# Variants of a minibinder against a predicted Acidilobales metallopeptidase

The target is a predicted metallopeptidase from Acidilobales, or possibly one domain of it.

Target sequence: MGALITYQRDEALERAVKCVIESAGLNYIDPGRVYVIRSRGSRSRAIARIYSMPSAWRYALNMEPAYLIEFISEKFDRLTPGRKAEVIVHELLHIPMAFSGGLRPHGKYVNDRVAARIAARVDRSCLEALSLTGQQGLGR

Starting binder sequence: SDEEYEELASAVRPLIEFLRAAGQLSGDTRRALESFLRAIQRGEISAARARRIVDALVEVEDY

The two are predicted to dock like this:
């Protein structure tokens, strides 16, 4: 008897992710091909997940390379804006520089140290946008 | 286990949303994925087989 997990689009968070892509200099990533959802009720230990489709499926669907990032609200929303930016960059680093539709594995080039270094370039305006995510619905 | 089935179901829902957001969720595809999701939730498919199908449909990296 597991908890019910709900998923929803979050346009404000999606705009913040696009802000991060651009200001961090991740120029090989097409921001229009990165989609964002959040989940609630997850018992996952993960903070975020990035998804892509295997190439055979993309070929069968005649689908251009694209990515989905899921943010686990219970873990992500309590982070500082700077930590949120680091998580976002970490997931984006899984996107190959060829923007090919696969995912680079964790390792020398996809890890927290690299993500933190790149996230340090994120504009303050993106950090301000991130600070507002997760606090929607309260007036004060 | 129930936790394993929940994990597998939690992978299928993002895939449905991914295809919807990308404009690639035909009615036939949606029905097939929802049927698969129901089979997982009802335990009508073994966890091992469900895992193999999920792995064939998506690549995922956690943070």
């Amino acid at each position: 008897m597991g908890a019910l997990i709900t998923y929803q689009r979050d346009e404000a968070l999606e705009r913040a992710v696009k802000c991060v892509i651009e200001s961090a200099g991740l120029n090989y990533i097409d921001p229009g091909r990165v989609y964002v959802i959040r989940s609630r009720g997850s018992r996952s230990r993960a903070i975020a997940r990035i998804y892509s489709m295997p190439s055979a499926w993309r070929y069968a669907l005649n689908m251009e390379p694209a990515y989905l990032i899921e943010f686990i609200s219970e873990k992500f929303d309590r982070l500082t804006p700077g930590r949120k930016a680091e998580v976002i960059v970490h997931e984006l680093l899984h996107i190959p520089m060829a923007f090919s539709g696969g995912l680079r594995p964790h390792g020398k080039y996809v890890n927290d140290r690299v993500a933190a270094r790149i996230a340090a370039r994120v504009d303050r305006s993106c950090l301000e946008a991130l600070s507002l995510t997760g606090q929607q619905g309260l007036g004060r | 286990s129930d936790e394993e089935y929940e994990e597998l179901a939690s992978a299928v829902r993002p895939l449905i949303e991914f295809l919807r957001a990308a404009g690639q969720l035909s009615g036939d595809t949606r029905r097939a994925l929802e049927s698969f999701l129901r089979a997982i939730q009802r335990g009508e498919i073994s966890a091992a087989r469900a895992r193999r199908i999920v792995d064939a449909l998506v690549e995922v990296e956690d943070y």

All structures, and all judgments of whether a change helps, harms or maintains binding, are computed rather than measured.

(1) The first variant carries F18I in the binder's first helix, and predicted binding is reduced. In the starting design, Phe18 lies in a largely hydrophobic pocket formed by target Tyr35, Tyr51, Ser52, Met63, Ala66, Tyr67 and Leu68. The variant cannot be placed reliably on the target, but a shorter, branched isoleucine probably fills this pocket less well than a flat ring. The starting design remains the incumbent.

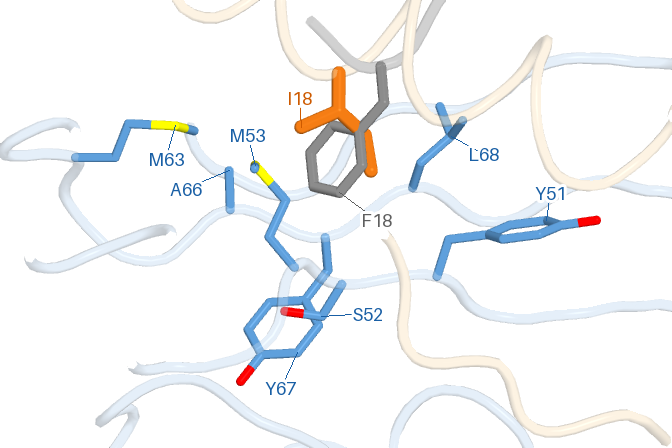
F18I, with the old side chain in gray, the new one in orange, and target residues including Tyr51, Met63 and Leu68 in blue. Here and below, any dashes link polar atoms that lie close in one sampled model; the text follows the consensus of the predictions, so the two can differ.

(2) With L57Y in the binder's third helix, the modelled interface deteriorates sharply. Leu57 of the incumbent rests against target Trp57, a nonpolar contact between two helices. Tyrosine is longer, more rigid and tipped with a hydroxyl, so it may not fit the same space, although the model is too uncertain to show this.

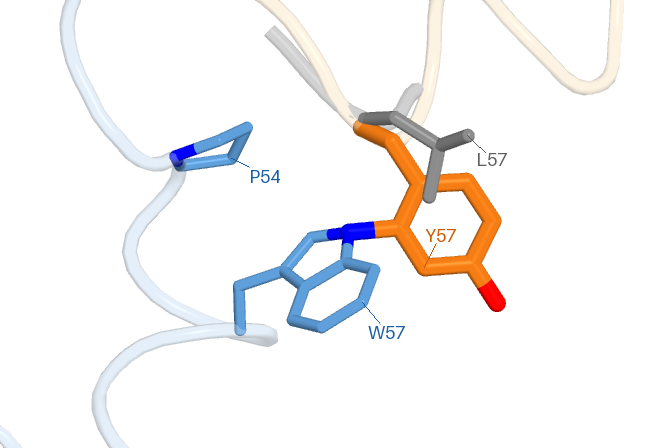
L57Y beside target Pro54 and Trp57.

(3) F18I is paired with E61K in the binder's C-terminal strand, and predicted binding is greatly reduced. Binder Glu61 pairs its backbone with target Ile50, lies against target His94 and Leu103, and hydrogen-bonds to target His106. The loss exceeds that of F18I alone, suggesting that lysine adds a cost in this background. No dependable structure emerges to show why.

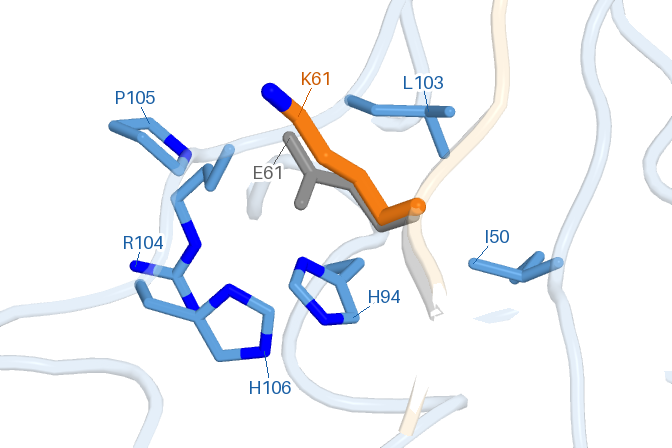
E61K near target Ile50, His94, Leu103 and His106.

(4) F18R, in the first helix, greatly reduces predicted binding. The binder gives up the ring that sat among target Tyr35, Tyr51, Met63 and Leu68, and its placement becomes uncertain. Burying a charged guanidinium group in such nonpolar surroundings is likely to be costly.

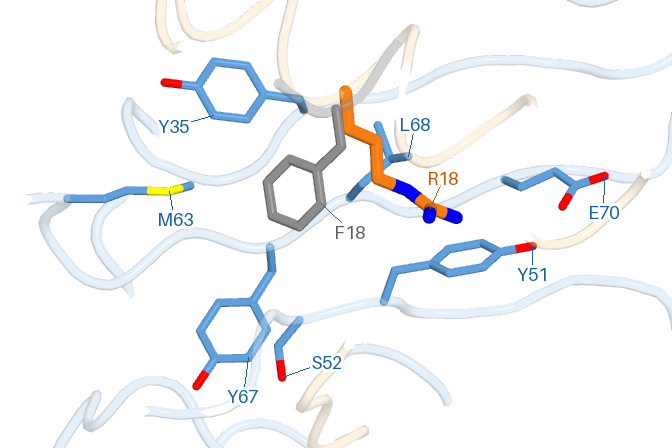
F18R laid onto the incumbent's pose, with target Tyr35, Tyr51, Met63, Leu68 and Glu70.

(5) A22L, at the end of the first helix, leaves predicted binding essentially unchanged. Binder Leu22 keeps the alanine's contact with target Tyr35 and reaches target Met63, while binder Ser10 gains a hydrogen bond to target Arg49. However, binder Phe18 loses touch with the same Tyr35 and Met63, and binder Glu17 with target Ile37. Gains and losses appear to cancel, and the change is not kept.

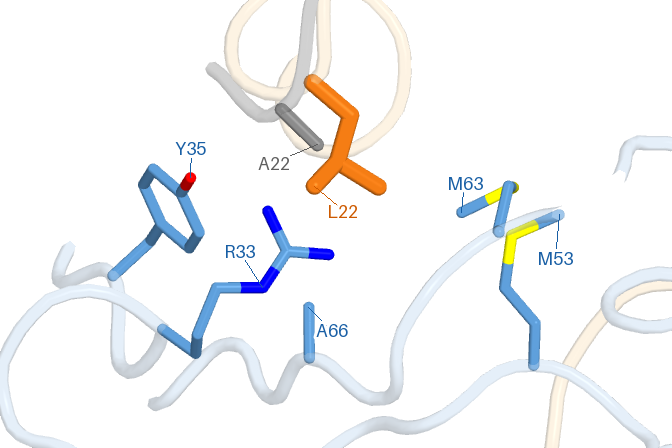
A22L with target Tyr35, Met53, Met63 and Ala66.

(6) When the binder's strand takes E59R, predicted binding is greatly improved. Like the glutamate, Arg59 pairs its backbone with target Ser52 and leans on target Pro54. The glutamate's additional hydrogen bond to Ser52 disappears, as does the one from binder Glu61 to target His106, so the contacts do not explain the gain. One possibility is that a positive charge eases repulsion along the binder's strongly acidic tail. This variant becomes the incumbent.

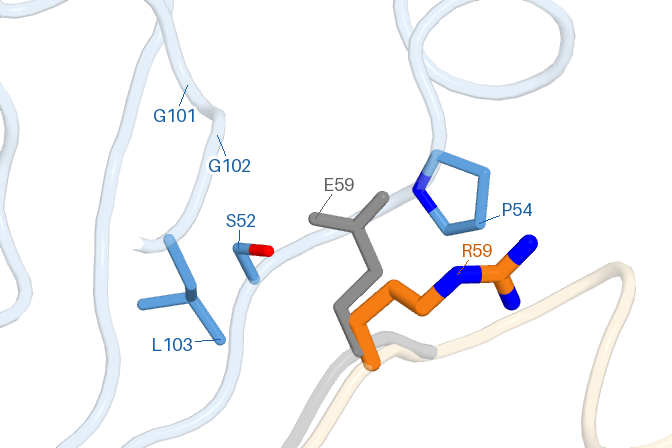
E59R beside target Ser52, Pro54 and Leu103.

(7) The change A22F in the first helix makes the modelled interface deteriorate severely. In the incumbent, Ala22 fits against target Tyr35 and Met63, at the rim of the pocket holding binder Phe18. The new ring's contacts cannot be assigned. Since leucine was tolerated here, a larger, rigid aromatic group may exceed the room available.

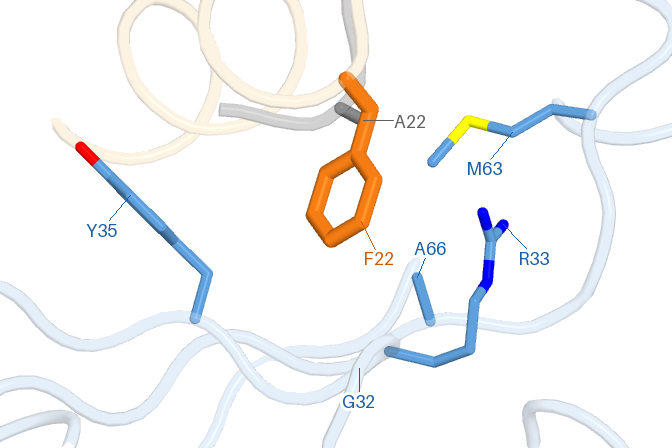
A22F near target Arg33, Tyr35 and Met63.

(8) With A22V at the same site, predicted binding is about unchanged. Valine touches target Tyr35 and Met63 as alanine does. Binder Leu19 gains contact with target Trp57, and binder Gln24 meets target Leu61 and hydrogen-bonds to its backbone. In exchange, the salt bridge from binder Glu6 to target Arg43 is lost, and binder Phe18 again parts from target Tyr35 and Met63. Extra aliphatic bulk seems only to redistribute contacts, and the incumbent keeps Ala22.

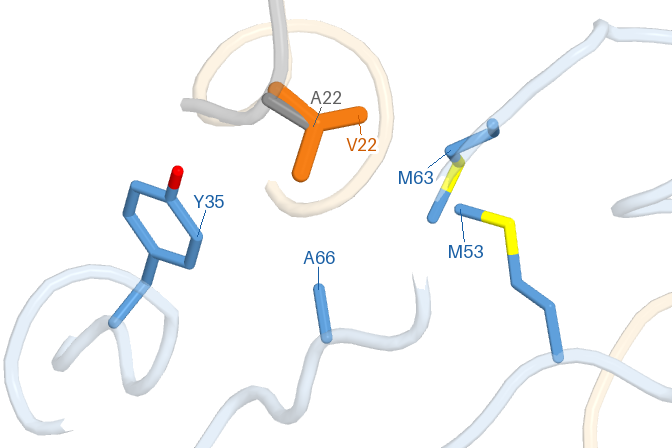
A22V with target Tyr35, Met53, Met63 and Ala66.

(9) E61L is made in the strand, and predicted binding is sharply reduced. The incumbent's Glu61 holds a backbone hydrogen bond to target Ile50 and lies along target His94 and Leu103. Leucine might seem a good partner for Leu103, yet the variant has no well-defined position on the target. The site beside the histidine may prefer a side chain with a polar end.

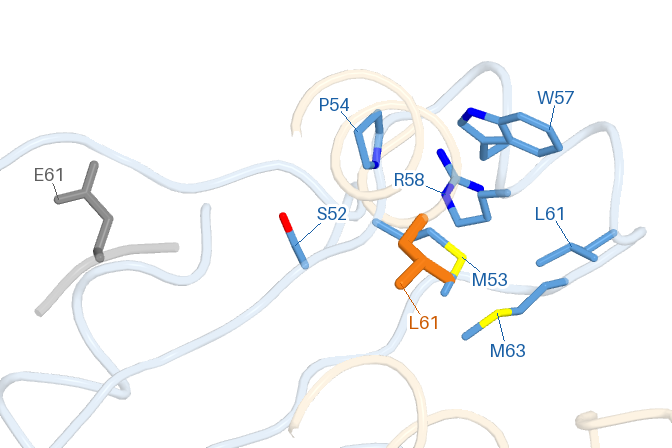
E61L, with the variant laid onto the incumbent's pose and target Ser52, Met53, Pro54 and Trp57 among the residues drawn.

(10) Under S10V, in the first helix, the modelled interface deteriorates greatly. Binder Ser10 only grazes target Ile5, Tyr7, Arg49 and Tyr51 in the incumbent, and the valine variant gives no trustworthy complex, so contacts offer little explanation. A β-branched residue could crowd this close approach or destabilize the helix.

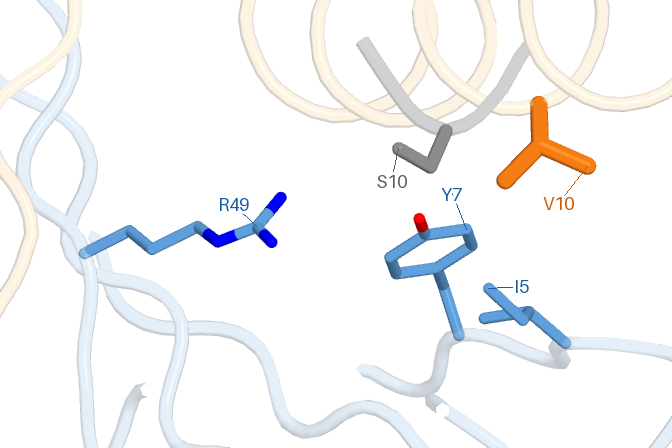
S10V facing target Ile5, Tyr7 and Arg49.

(11) The strand change E61F leaves predicted binding much reduced. An aromatic ring could in principle stack on target His94 or cover target Leu103, both neighbors of the glutamate, but no reliable arrangement is found. Together with E61L, this suggests that bulky hydrophobic residues suit binder position 61 poorly.

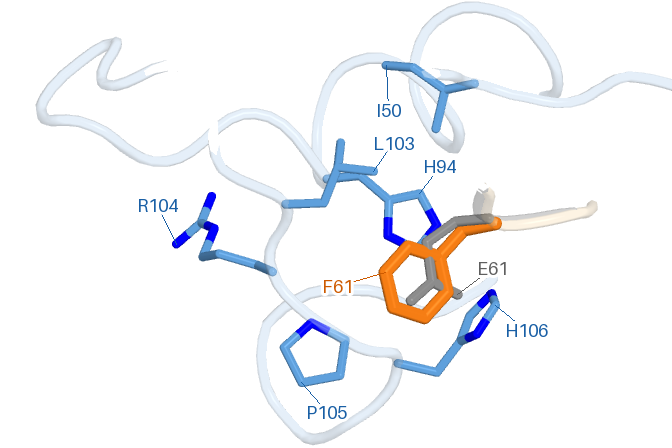
E61F among target Ile50, His94, Leu103 and His106.

(12) With E17M in the first helix, predicted binding is improved. Binder Glu17 touches only target Ile37, whereas Met17 also reaches target Tyr7 and Gln8. One turn away, binder Pro14 gains contact with Ile37 as well. A flexible, uncharged side chain probably covers this mostly nonpolar surface better than a carboxylate does. The new incumbent carries E17M and E59R.

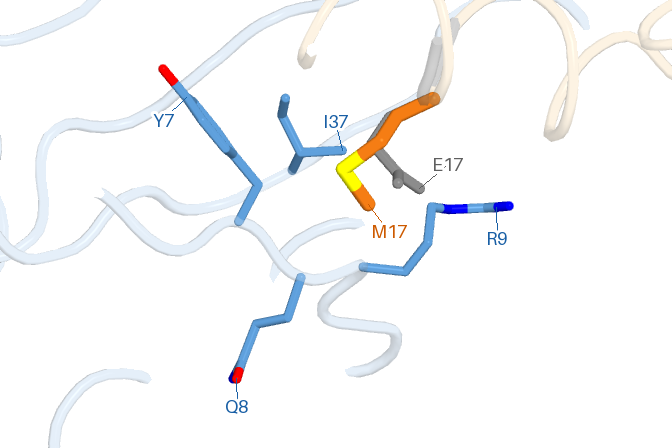
E17M against target Tyr7, Gln8, Arg9 and Ile37.

(13) R13Q and P14A alter adjacent residues of the first helix, and the modelled interface deteriorates markedly. Binder Gln13 retains the arginine's contact with target Tyr7. Binder Ala14, however, touches only target Tyr51, where proline also met Tyr7 and Ile37. Binder Met17 and Ala22 lose target Tyr7 and Tyr35 respectively, and new contacts from binder Glu6 to target Ile5 and the Arg43 backbone do not compensate. Looser packing around position 14 is a plausible cause, though neither change is tested alone.

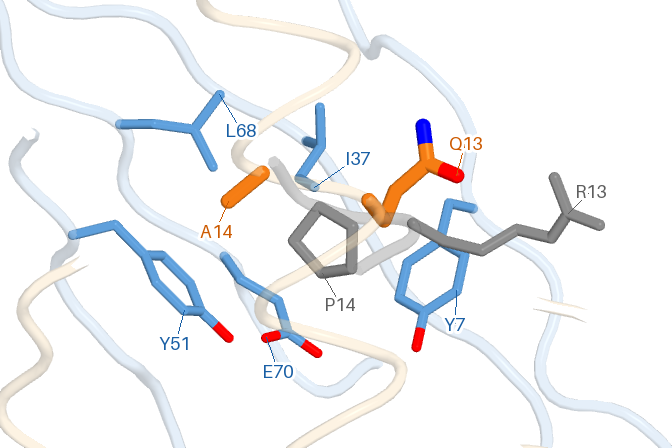
R13Q and P14A with target Tyr7, Ile37 and Tyr51.

(14) Combining F18S with L19Y in the first helix greatly reduces predicted binding. In the incumbent, Phe18 fills its pocket while Leu19 lies on target Met53 and Trp57. Serine would leave the pocket mostly empty, and tyrosine may crowd the adjacent surface. The variant's placement is unreliable, and the two effects cannot be separated.

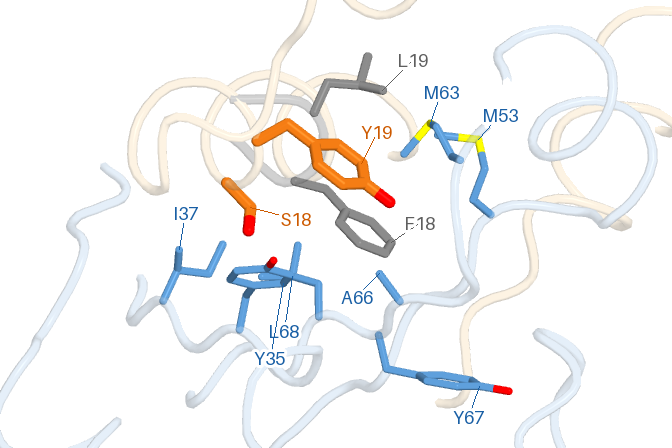
F18S and L19Y near target Tyr35, Met53, Met63 and Leu68.

(15) After E61S in the strand, predicted binding is effectively unchanged. Binder Ser61 keeps the backbone hydrogen bond to target Ile50 but gives up the glutamate's packing against target His94 and Leu103. That packing therefore seems dispensable when a small polar residue preserves the strand pairing. The change is not carried forward.

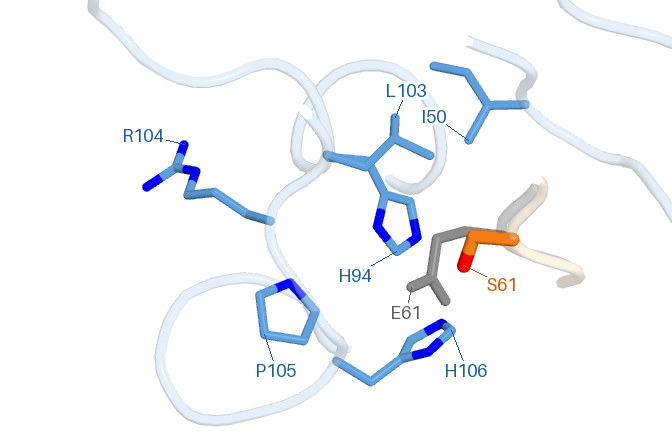
E61S beside target Ile50, His94 and Leu103.

(16) F18V places valine in the first helix, and the modelled interface deteriorates steeply. The incumbent's ring spans a pocket running from target Tyr35 to Tyr51 and Met53, and without it the binder finds no convincing position. As with isoleucine, hydrophobicity alone appears insufficient, and the size and shape of phenylalanine probably matter.

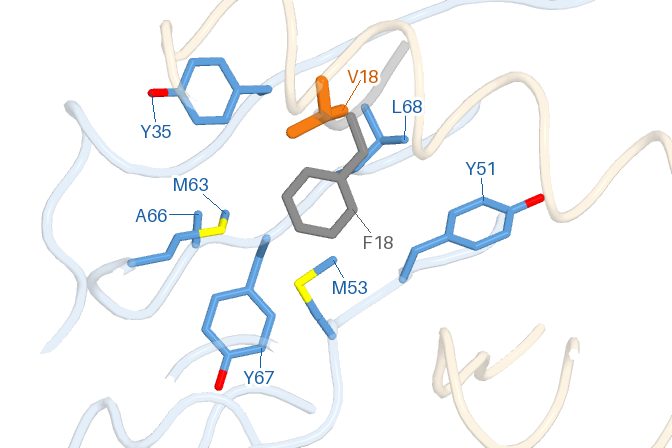
F18V among target Tyr35, Tyr51, Met53, Met63 and Leu68.

(17) For P14L in the first helix together with Q41D in the second, predicted binding is greatly reduced. Binder Leu14 keeps the proline's contacts with target Tyr7, Ile37 and Tyr51 and adds Leu68. Binder Ser10, Leu15 and Tyr63 gain interactions with target Tyr7, Met53 and Glu91 respectively. Against this, binder Phe18 loses target Tyr51 and Ser52, and binder Met17 loses target Gln8. Leucine may push the helix off its seat. Binder Asp41 only brushes target Met1, where glutamine had no stable contact, but aspartate is a poor helix former and could share responsibility.

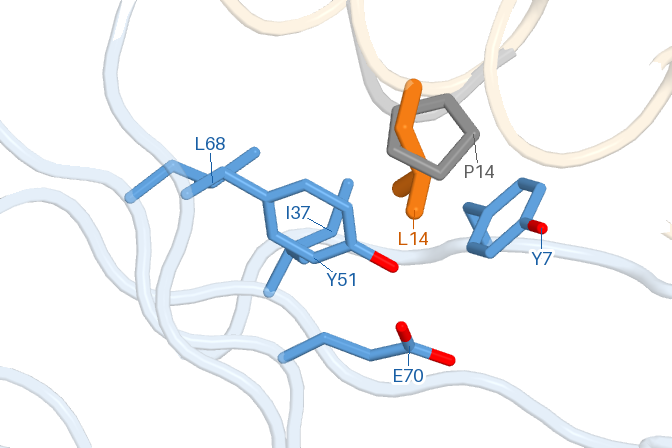
P14L with target Tyr7, Ile37, Tyr51 and Leu68.

(18) Q24K, in the loop after the first helix, is combined with E61R in the strand, and the modelled interface improves. Binder Lys24 keeps the glutamine's contact with target Met63 and adds hydrogen bonds to the backbone of target Leu61 and Asn62, whose carbonyls are natural partners for its amino group. Binder Arg61 reproduces the glutamate's contacts with target Ile50, His94 and Leu103. The new bonds offer a possible explanation, but neither change is isolated. Both are kept.

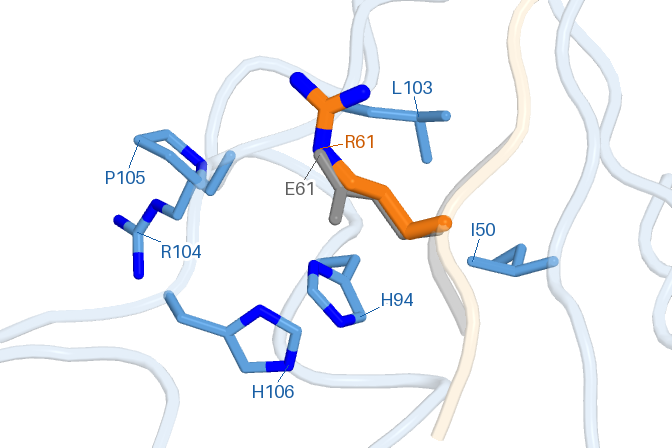
E61R alongside target Ile50, His94, Leu103 and His106.

The best design overall is variant 18, which carries E17M, Q24K, E59R and E61R. Its predicted binding is greatly improved over the start, and its interface is modelled with confidence.

Final binder sequence: SDEEYEELASAVRPLIMFLRAAGKLSGDTRRALESFLRAIQRGEISAARARRIVDALVRVRDY

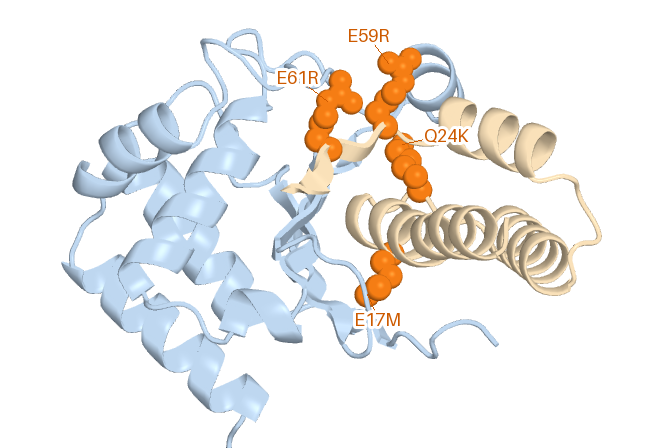
The whole final complex, with the target in pale blue, the binder in pale orange and the side chains that differ from the start as orange spheres.

The predictions favor a binder that combines a nonpolar helix face with a paired strand. On the helix, binder Phe18 fills the pocket around target Tyr35, Tyr51 and Leu68, and every variant replacing it fares worse. It is best accompanied by a small Ser10, a compact Pro14 and a flexible, nonpolar Met17. Alanine suffices at binder position 22, where valine and leucine are tolerated. Binder Leu19 and Leu57 cover target Met53 and Trp57, and a long hydrogen-bond donor such as binder Lys24 can reach the target's backbone.

Along the strand, binder residues 59, 61 and 63 form backbone hydrogen bonds with target Ser52, Ile50, Ala48 and Ile47. Arginine is strongly favored over glutamate at position 59. Position 61 accepts the polar glutamate, serine and, alongside Q24K, arginine, although lysine appears costly in its one pairing with F18I. Binder Val60 and Asp62 engage target Arg49, and binder Tyr63 sits among target Val87, His90 and Asp112, but alternatives to these are untested. The predictions disfavor losing the binder's ring at position 18, or introducing valine at 10, phenylalanine at 22, tyrosine at 57 or a bulky hydrophobic side chain at 61.